# Side-chain changes in a nanobody modelled against a phage tail terminator

The starting design was a nanobody (VHH) directed at the tail terminator of a Caudoviricetes phage.

Target sequence: MTVSTIATGIAILQPHYPGVGIGTRFPNDPDPAVPRPDRFIRLSRAGGDRDPALDHPRIIVEFLDIDEVRGELDCYRGYDILAAAGGGGPYAGAWVTGWEGNTIAQFDDPDLPSHTRWQFSGHLHILTRS

Starting nanobody: QVQLVESGGGSVQAGGSLRLSCAASGKNLEEYAFGWFRQAPGKEREGVAALLGVNGNTYYADSVKGRFTVSLDNAKNTVYLQMNSLKPEDTALYYCAADENLWPDLLRPGNYNYWGQGTQVTVSA

Structure prediction before any mutation:
């Protein structure tokens, strides 16, 4: 059974952000009856490459928010939560041994001018029992 | 992208039980939220139960707590709704739904992008 690094990341982060949508797809539907969320956490797989022999795939974590200060603070907090998850579990059936993160940065999406986007990427080190 | 196919609907007397199944197919299903919804004639679709793939946590509408149980069989990629102590008020078309995101309100139909065709449950007095 393959353990999803994205599912593990979501399981680590979700309890710390009550009331915030989290997942792999930012809702970009212009349906006026279903407005875009003010605040969202998006996880995605970096690079598109997958090496099944390695348990350290790279992920991207994005904090989308209409409130610039909250978005920035959420992002720094999310980084620290992942960094502190080492030695913990189970998260989605995985035990986390470490986090190797890149620099936190703001990369706003020009197609979403109402929101700031603070993000980082990194390697979430996971171990499943054999 | 996920496809959902419900089964297990039918007719039963009040006090009886039914088990609905929702066969899910697609990639990365452990990242999804799954929900059961129902719609009686002339009424809006309402949330019944939900389950998170990432941790197995479950959520129930007050009207079904203690009577209905949602579960997931990861080996079969199948979500179940066990319905016990059925009442005539439970008569409805039952839908399975799924979404890639974990939203705060998991019983809201608007938070789900993928839907099955529905299966009819009829509870006679």
């Amino acid at each position: 059974m393959t353990v999803s690094t994205i599912a593990t990341g979501i399981a680590i982060l979700q309890p710390h952000y009550p009331g915030v949508g989290i997942g792999t797809r930012f809702p970009n539907d212009p349906d006026p009856a279903v407005p875009r969320p003010d605040r969202f956490i998006r996880l995605s797989r970096a690079g598109g490459d997958r090496d099944p022999a390695l348990d350290h795939p790279r992920i991207i974590v994005e904090f989308l928010d209409i409130d610039e200060v909250r978005g920035e603070l959420d992002c720094y907090r999310g980084y620290d939560i992942l960094a502190a998850a080492g030695g913990g579990g189970p998260y989605a059936g995985a035990w986390v041994t470490g986090w190797e993160g890149n620099t936190i940065a703001q990369f706003d999406d020009p197609d979403l001018p109402s929101h700031t986007r603070w993000q980082f990427s990194g390697h979430l080190h996971i171990l499943t029992r054999s | 992208q996920v496809q959902l196919v419900e089964s297990g609907g039918g007719s039963v007397q009040a006090g009886g039980s039914l088990r609905l199944s929702c066969a899910a197919s697609g990639k990365n299903l452990e990242e999804y939220a799954f929900g059961w919804f129902r719609q009686a004639p002339g009424k809006e679709r309402e949330g019944v139960a939900a389950l998170l793939g990432v941790n197995g946590n479950t959520y129930y509408a007050d009207s079904v707590k203690g009577r209905f149980t949602v579960s997931l069989d990861n080996a079969k990629n199948t979500v179940y709704l066990q319905m016990n102590s059925l009442k005539p008020e439970d008569t409805a078309l039952y839908y399975c739904a799924a979404d890639e995101n974990l939203w705060p309100d998991l019983l809201r139909p608007g938070n789900y992008n993928y839907w099955g065709q529905g299966t009819q449950v009829t509870v006679s007095a």

Residues are numbered sequentially along each chain, without an antibody numbering scheme. All structures and effects on binding are computed estimates, and none was measured.

The nanobody's CDR1 lay at the start of the target's first helix, where binder E31 touched target S4, I6 and A7 and formed a salt bridge with R45. Binder V54, in CDR2, rested on target A7 and I10. CDR3 followed the target loop from G19 to P27 and also reached P37 and F40.

## CDR1 and the CDR3 loop

Step 1 made the change E30->T in CDR1, where the glutamate had rested against target S4. The variant was expected to be a stronger binder and became the best design so far. The threonine only grazed target T2, S4 and A7, so the benefit may have come from removing a charge that had no partner.

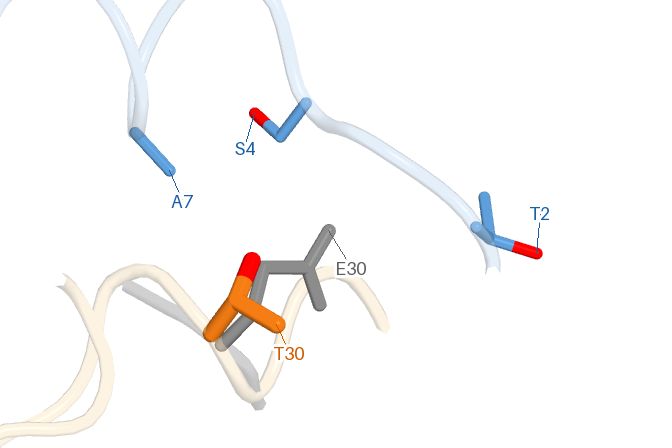
E30->T beside target T2, S4 and A7, with the old side chain gray, the new one orange and target residues blue. Only one of the repeated predictions is pictured each time, with dashes for its possible hydrogen bonds; the description keeps to bonds found in a majority of the models.

Step 2 combined L102->Y and W103->F in CDR3. The leucine had formed a backbone-to-backbone hydrogen bond with target I22, and the tryptophan had lain against target G21, P27, P37 and F40. The pair was predicted to impair binding severely, and no reliable pose emerged. A smaller ring at 103 may have left that surface underfilled, or tyrosine may have crowded the loop, but the effects could not be separated.

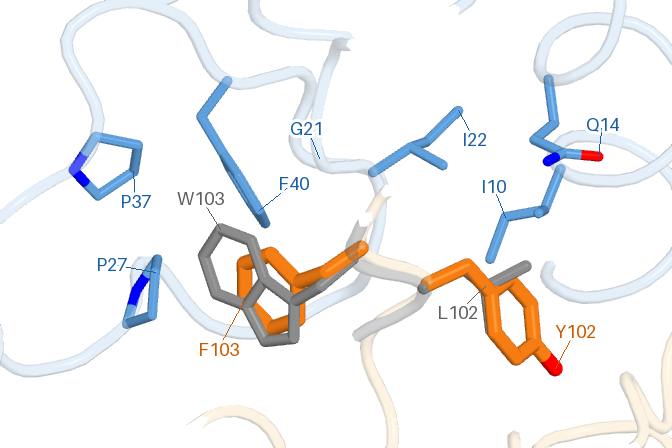
L102->Y and W103->F with target I10, Q14, G21, I22, P27, P37 and F40.

Step 3 introduced N101->F. This CDR3 asparagine had touched target G23 and F40 while hydrogen bonding to the backbone of T24 and R25. The change was predicted to destabilize the complex greatly, leaving the binder's placement uncertain. A phenyl ring is bulkier and cannot make those hydrogen bonds, which probably explained the loss.

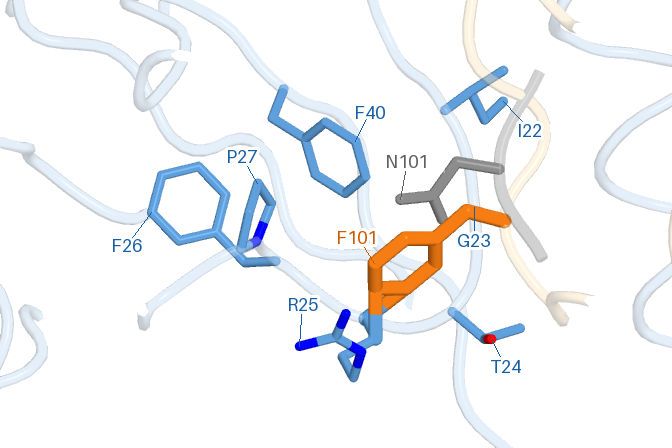
N101->F near the target stretch from I22 to P27, and F40.

Step 4 paired T30->F with R108->S. The threonine had brushed target T2, S4 and A7, and the CDR3 arginine had hydrogen bonded to the backbone of target A33. The result was inferior by the score. Binder F30 packed against target S4 and A7, while S108 had no lasting contact. The lost hydrogen bond or a poorly suited ring could have been responsible.

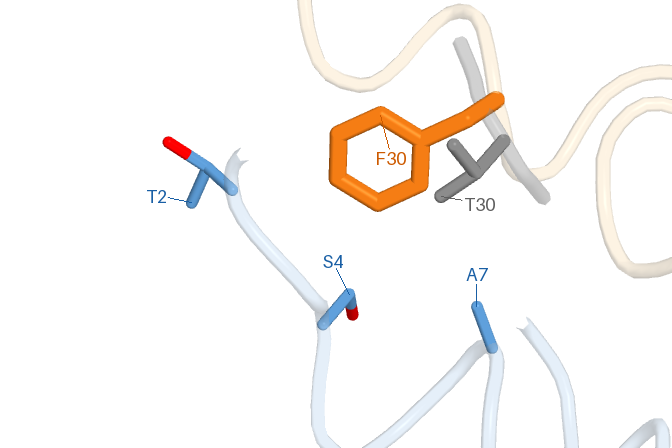
T30->F beside target T2, S4 and A7.

In step 5, N101->D replaced the asparagine that bonded to the backbone of target T24 and R25. A far weaker binder was expected, and its pose could not be trusted. Aspartate has nearly the same shape but is charged and lacks the amide's hydrogen bond donor, which suggested that size alone did not satisfy this site.

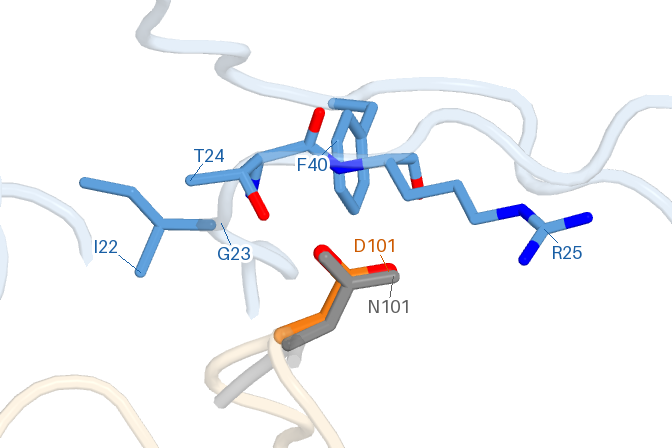
N101->D, laid onto the earlier design's pose, with target I22 to R25 and F40.

Step 6 tested E100->G at the CDR3 glutamate that formed a salt bridge with target R25. Binding was predicted to be much impaired. The glycine made only marginal contact with target G23 and T24. Losing the charge pair was the likely cause, perhaps compounded by a more flexible loop.

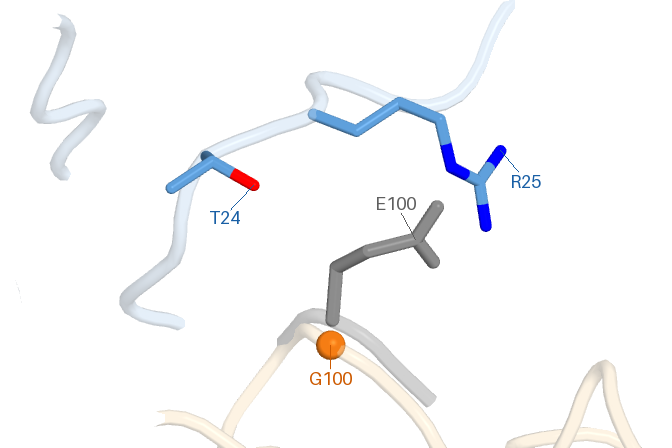
E100->G next to target T24 and R25.

Step 7 applied N101->Y to the asparagine lying against target G23 and F40 and bonded to the loop's backbone. This variant was far inferior by the score and had no dependable pose. A hydroxyl at the tip of a large ring presumably could not stand in for the short amide. All the replacements at 101 pointed to a need for a compact, neutral hydrogen bonding group.

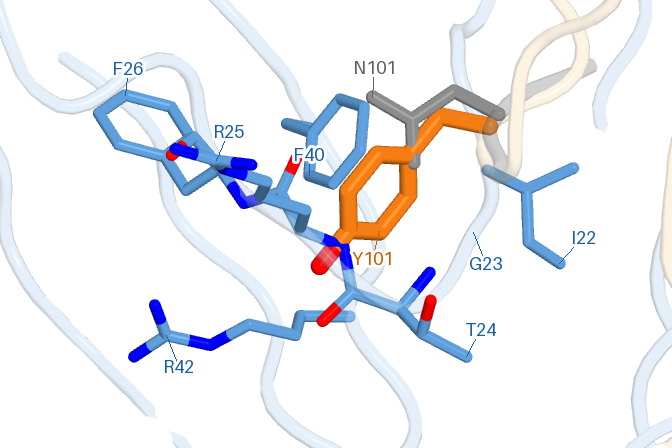
N101->Y, laid onto the earlier design's pose, with target I22 to F26, F40 and R42.

Step 8 joined T30->E with L102->Y. The threonine had lightly touched target T2, S4 and A7, and the leucine had shared a backbone hydrogen bond with target I22. Together the changes were predicted to destabilize the complex substantially. Binder E30 returned to target S4, Y102 kept the backbone bond, and binder N113 gained contact with target R25, so the contacts did not explain the drop. Reversing step 1 probably contributed. Tyrosine at 102 was also suspect after step 2, although it was never tested alone.

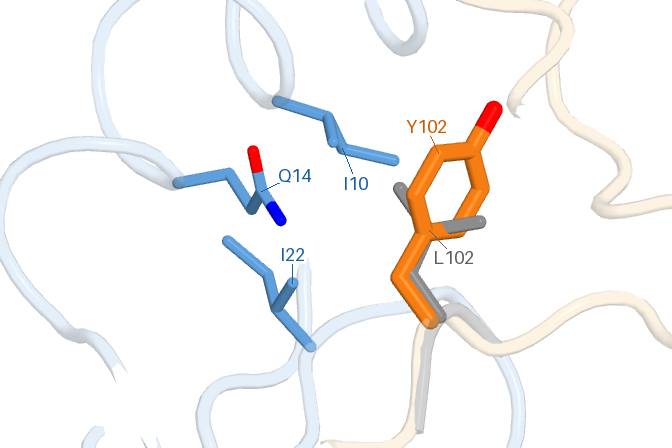
L102->Y near target I10, Q14 and I22.

Step 9 made the changes E31->D and R108->K. The glutamate had hydrogen bonded to target S4, packed against I6 and A7 and paired with R45, while the arginine had bonded to the backbone of target A33. The variant was expected to be a much weaker binder and could not be placed with confidence. Both charges were preserved, so reach and geometry may have mattered. Aspartate may have fallen short of target R45, though the lysine could also have contributed.

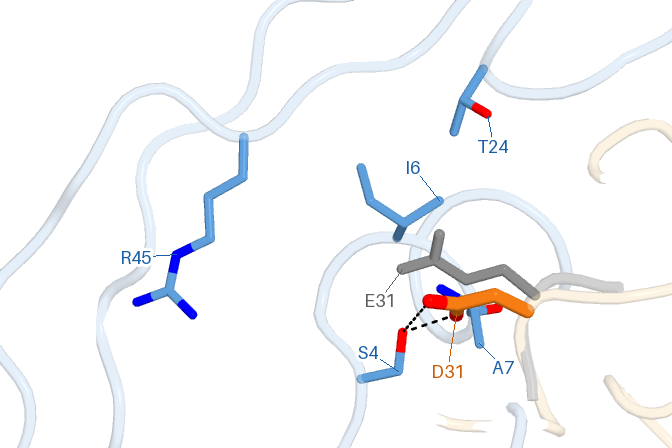
E31->D with target S4, I6, A7, T24 and R45.

Step 10 tested L102->I, where the leucine's contact had been its backbone bond to target I22. The change was predicted to improve binding and was carried forward with T30. Isoleucine retained that bond and added packing against target Q14. Its branch near the backbone may have steadied the loop while bringing a compact nonpolar surface to the helix.

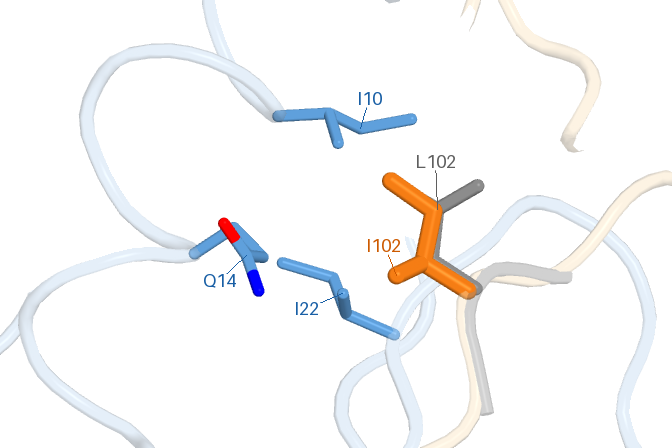
L102->I near target I10, Q14 and I22.

## CDR1 at the target's N-terminus

In step 11, F34->W enlarged a CDR1 residue that had touched target M1. The complex was predicted to be destabilized. The tryptophan had no persistent target contact, and binder E31 lost its packing against target I6 and A7. The larger ring may have shifted CDR1 away from the helix.

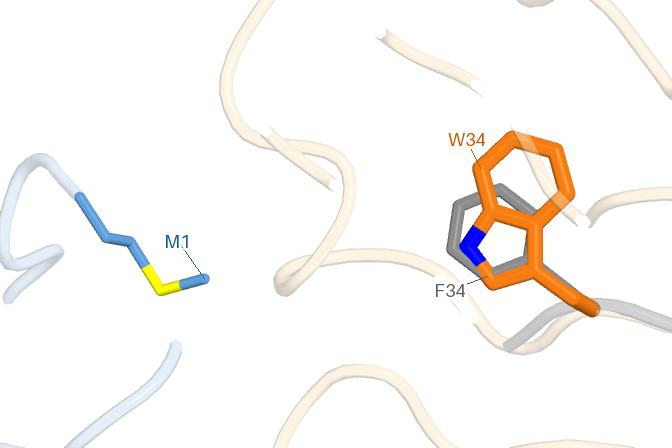
F34->W with target M1.

Step 12 combined N28->W and T30->Q. The asparagine had hydrogen bonded to target R45. In the best design so far, the threonine lay against target M1 and T2 and bonded to the T2 backbone. The pair was superior by the score, and both changes were kept. Binder W28 packed against target T2, S4 and R45, while Q30 touched A7 and A92 and hydrogen bonded to the backbone of S4 and A92. Binder E100 also gained packing against target R25. A broad ring can cover an arginine side chain, and a long neutral amide can bridge separate backbone segments. Either could have helped, and neither was isolated.

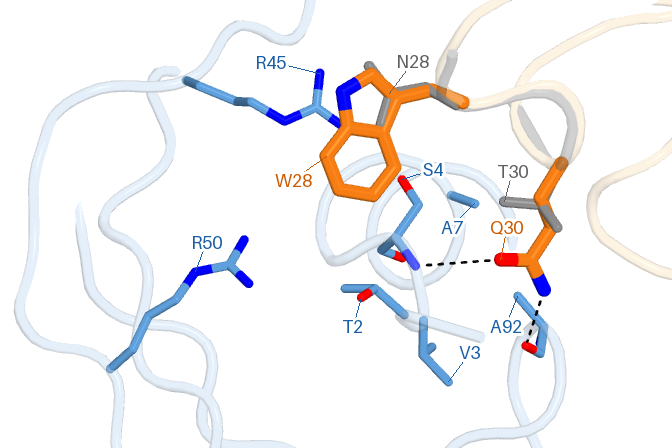
N28->W and T30->Q with target T2, V3, S4, A7, R45, R50 and A92.

## CDR2 along the target helix

Step 13 introduced N55->A at a CDR2 asparagine that had only skimmed target Q14. The variant was expected to be a far weaker binder. Alanine made no consistent contact, and binder Q30 lost both its packing against target A7 and its bond to the A92 backbone. The asparagine may therefore have acted indirectly, by supporting the arrangement of the binder's loops.

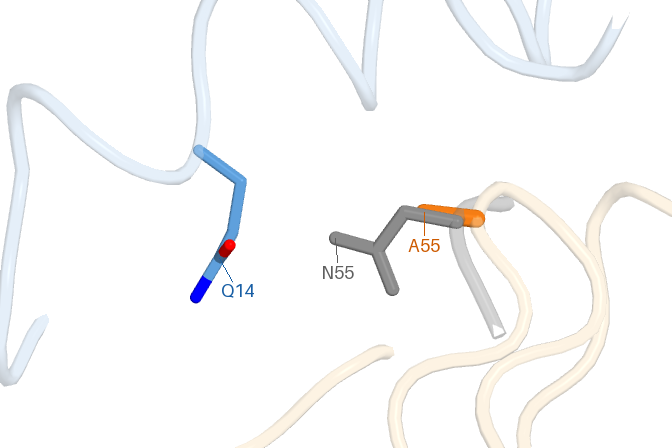
N55->A near target Q14.

Step 14 made the change V54->I. The valine had packed against target A7 and I10 and shared a backbone hydrogen bond with A92. Predicted binding was essentially unchanged, and valine was retained. Isoleucine preserved these contacts and also reached target A11, suggesting that the helix face had room for an extra carbon but gained little from it.

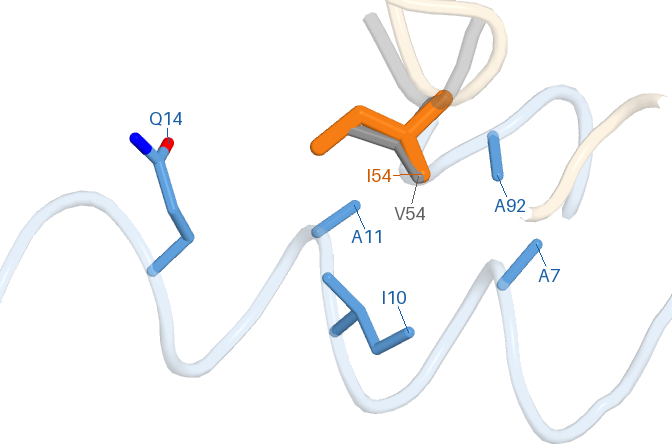
V54->I with target A7, I10, A11, Q14 and A92.

## CDR3 beside the glycine-rich target loop

In step 15, P104->T replaced a proline that had rested on target G19 and V20. The change was predicted to impair binding. Threonine hydrogen bonded to the backbone of target G19 but lost the packing. The new bond apparently did not make up for proline's fit and rigidity.

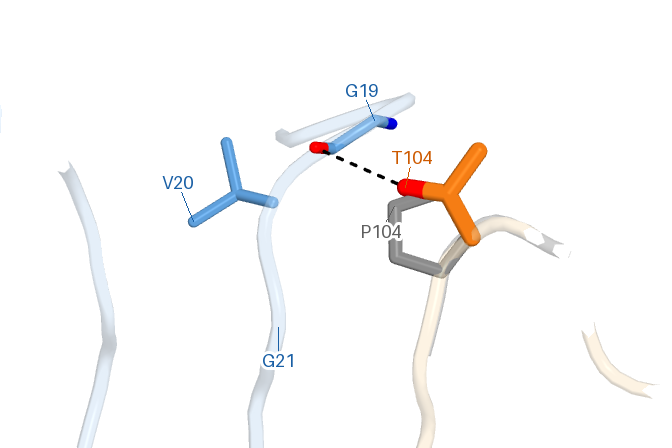
P104->T beside target G19, V20 and G21.

Step 16 tested P104->L at the same proline over target G19 and V20. The variant was far inferior by the score. Leucine touched only target G19, although binder D99 regained a salt bridge with target R25. Since both a polar and a nonpolar replacement fared worse, the proline's ring shape and backbone restraint were probably what suited this position.

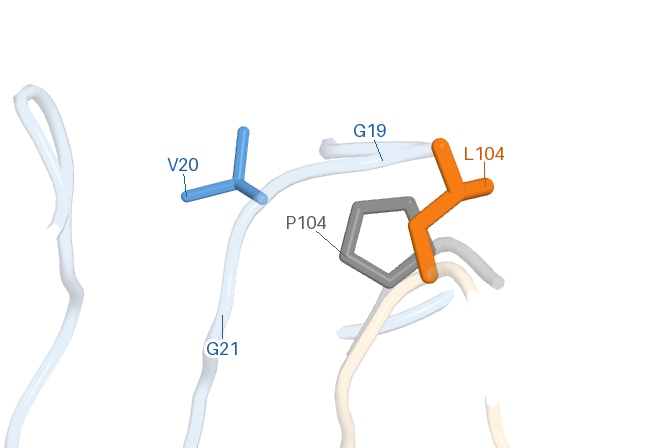
P104->L beside target G19, V20 and G21.

## The resulting interface

The best design overall came from step 12 and carried N28->W, E30->Q and L102->I relative to the start. It was expected to be a much stronger binder than the starting nanobody, and its interface was modelled with confidence.

Final nanobody: QVQLVESGGGSVQAGGSLRLSCAASGKWLQEYAFGWFRQAPGKEREGVAALLGVNGNTYYADSVKGRFTVSLDNAKNTVYLQMNSLKPEDTALYYCAADENIWPDLLRPGNYNYWGQGTQVTVSA

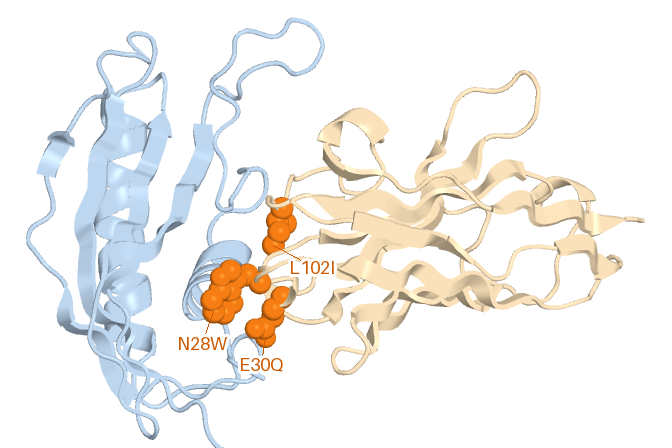
The whole final complex, with the target pale blue, the binder pale orange and side chains that differ from the start as orange spheres.

Along the target loop from G19 to P27, the predictions favored a closely fitted CDR3. It offered an acid at binder position 100 for target R25, asparagine at 101 for the loop's backbone, isoleucine at 102 against target Q14, and proline at 104 over target G19 and V20. Tryptophan at 103 covered target G21, P27, P37 and F40, although it was never changed alone.

Around the target helix, they favored tryptophan at binder position 28 together with glutamine at 30, and retained glutamate at 31 to reach target R45. Valine or isoleucine served at 54, against target A7 and I10. Binder F34 and N55 were best left in place despite their sparse contacts.

The predictions argued against aromatic rings or an acid at binder position 101, glycine at 100, an acid at 30, a larger ring at 34, alanine at 55, and threonine or leucine at 104. They also disfavored every variant with tyrosine at 102, phenylalanine at 30 or 103, aspartate at 31 or a replacement for R108, though these were tested only in pairs.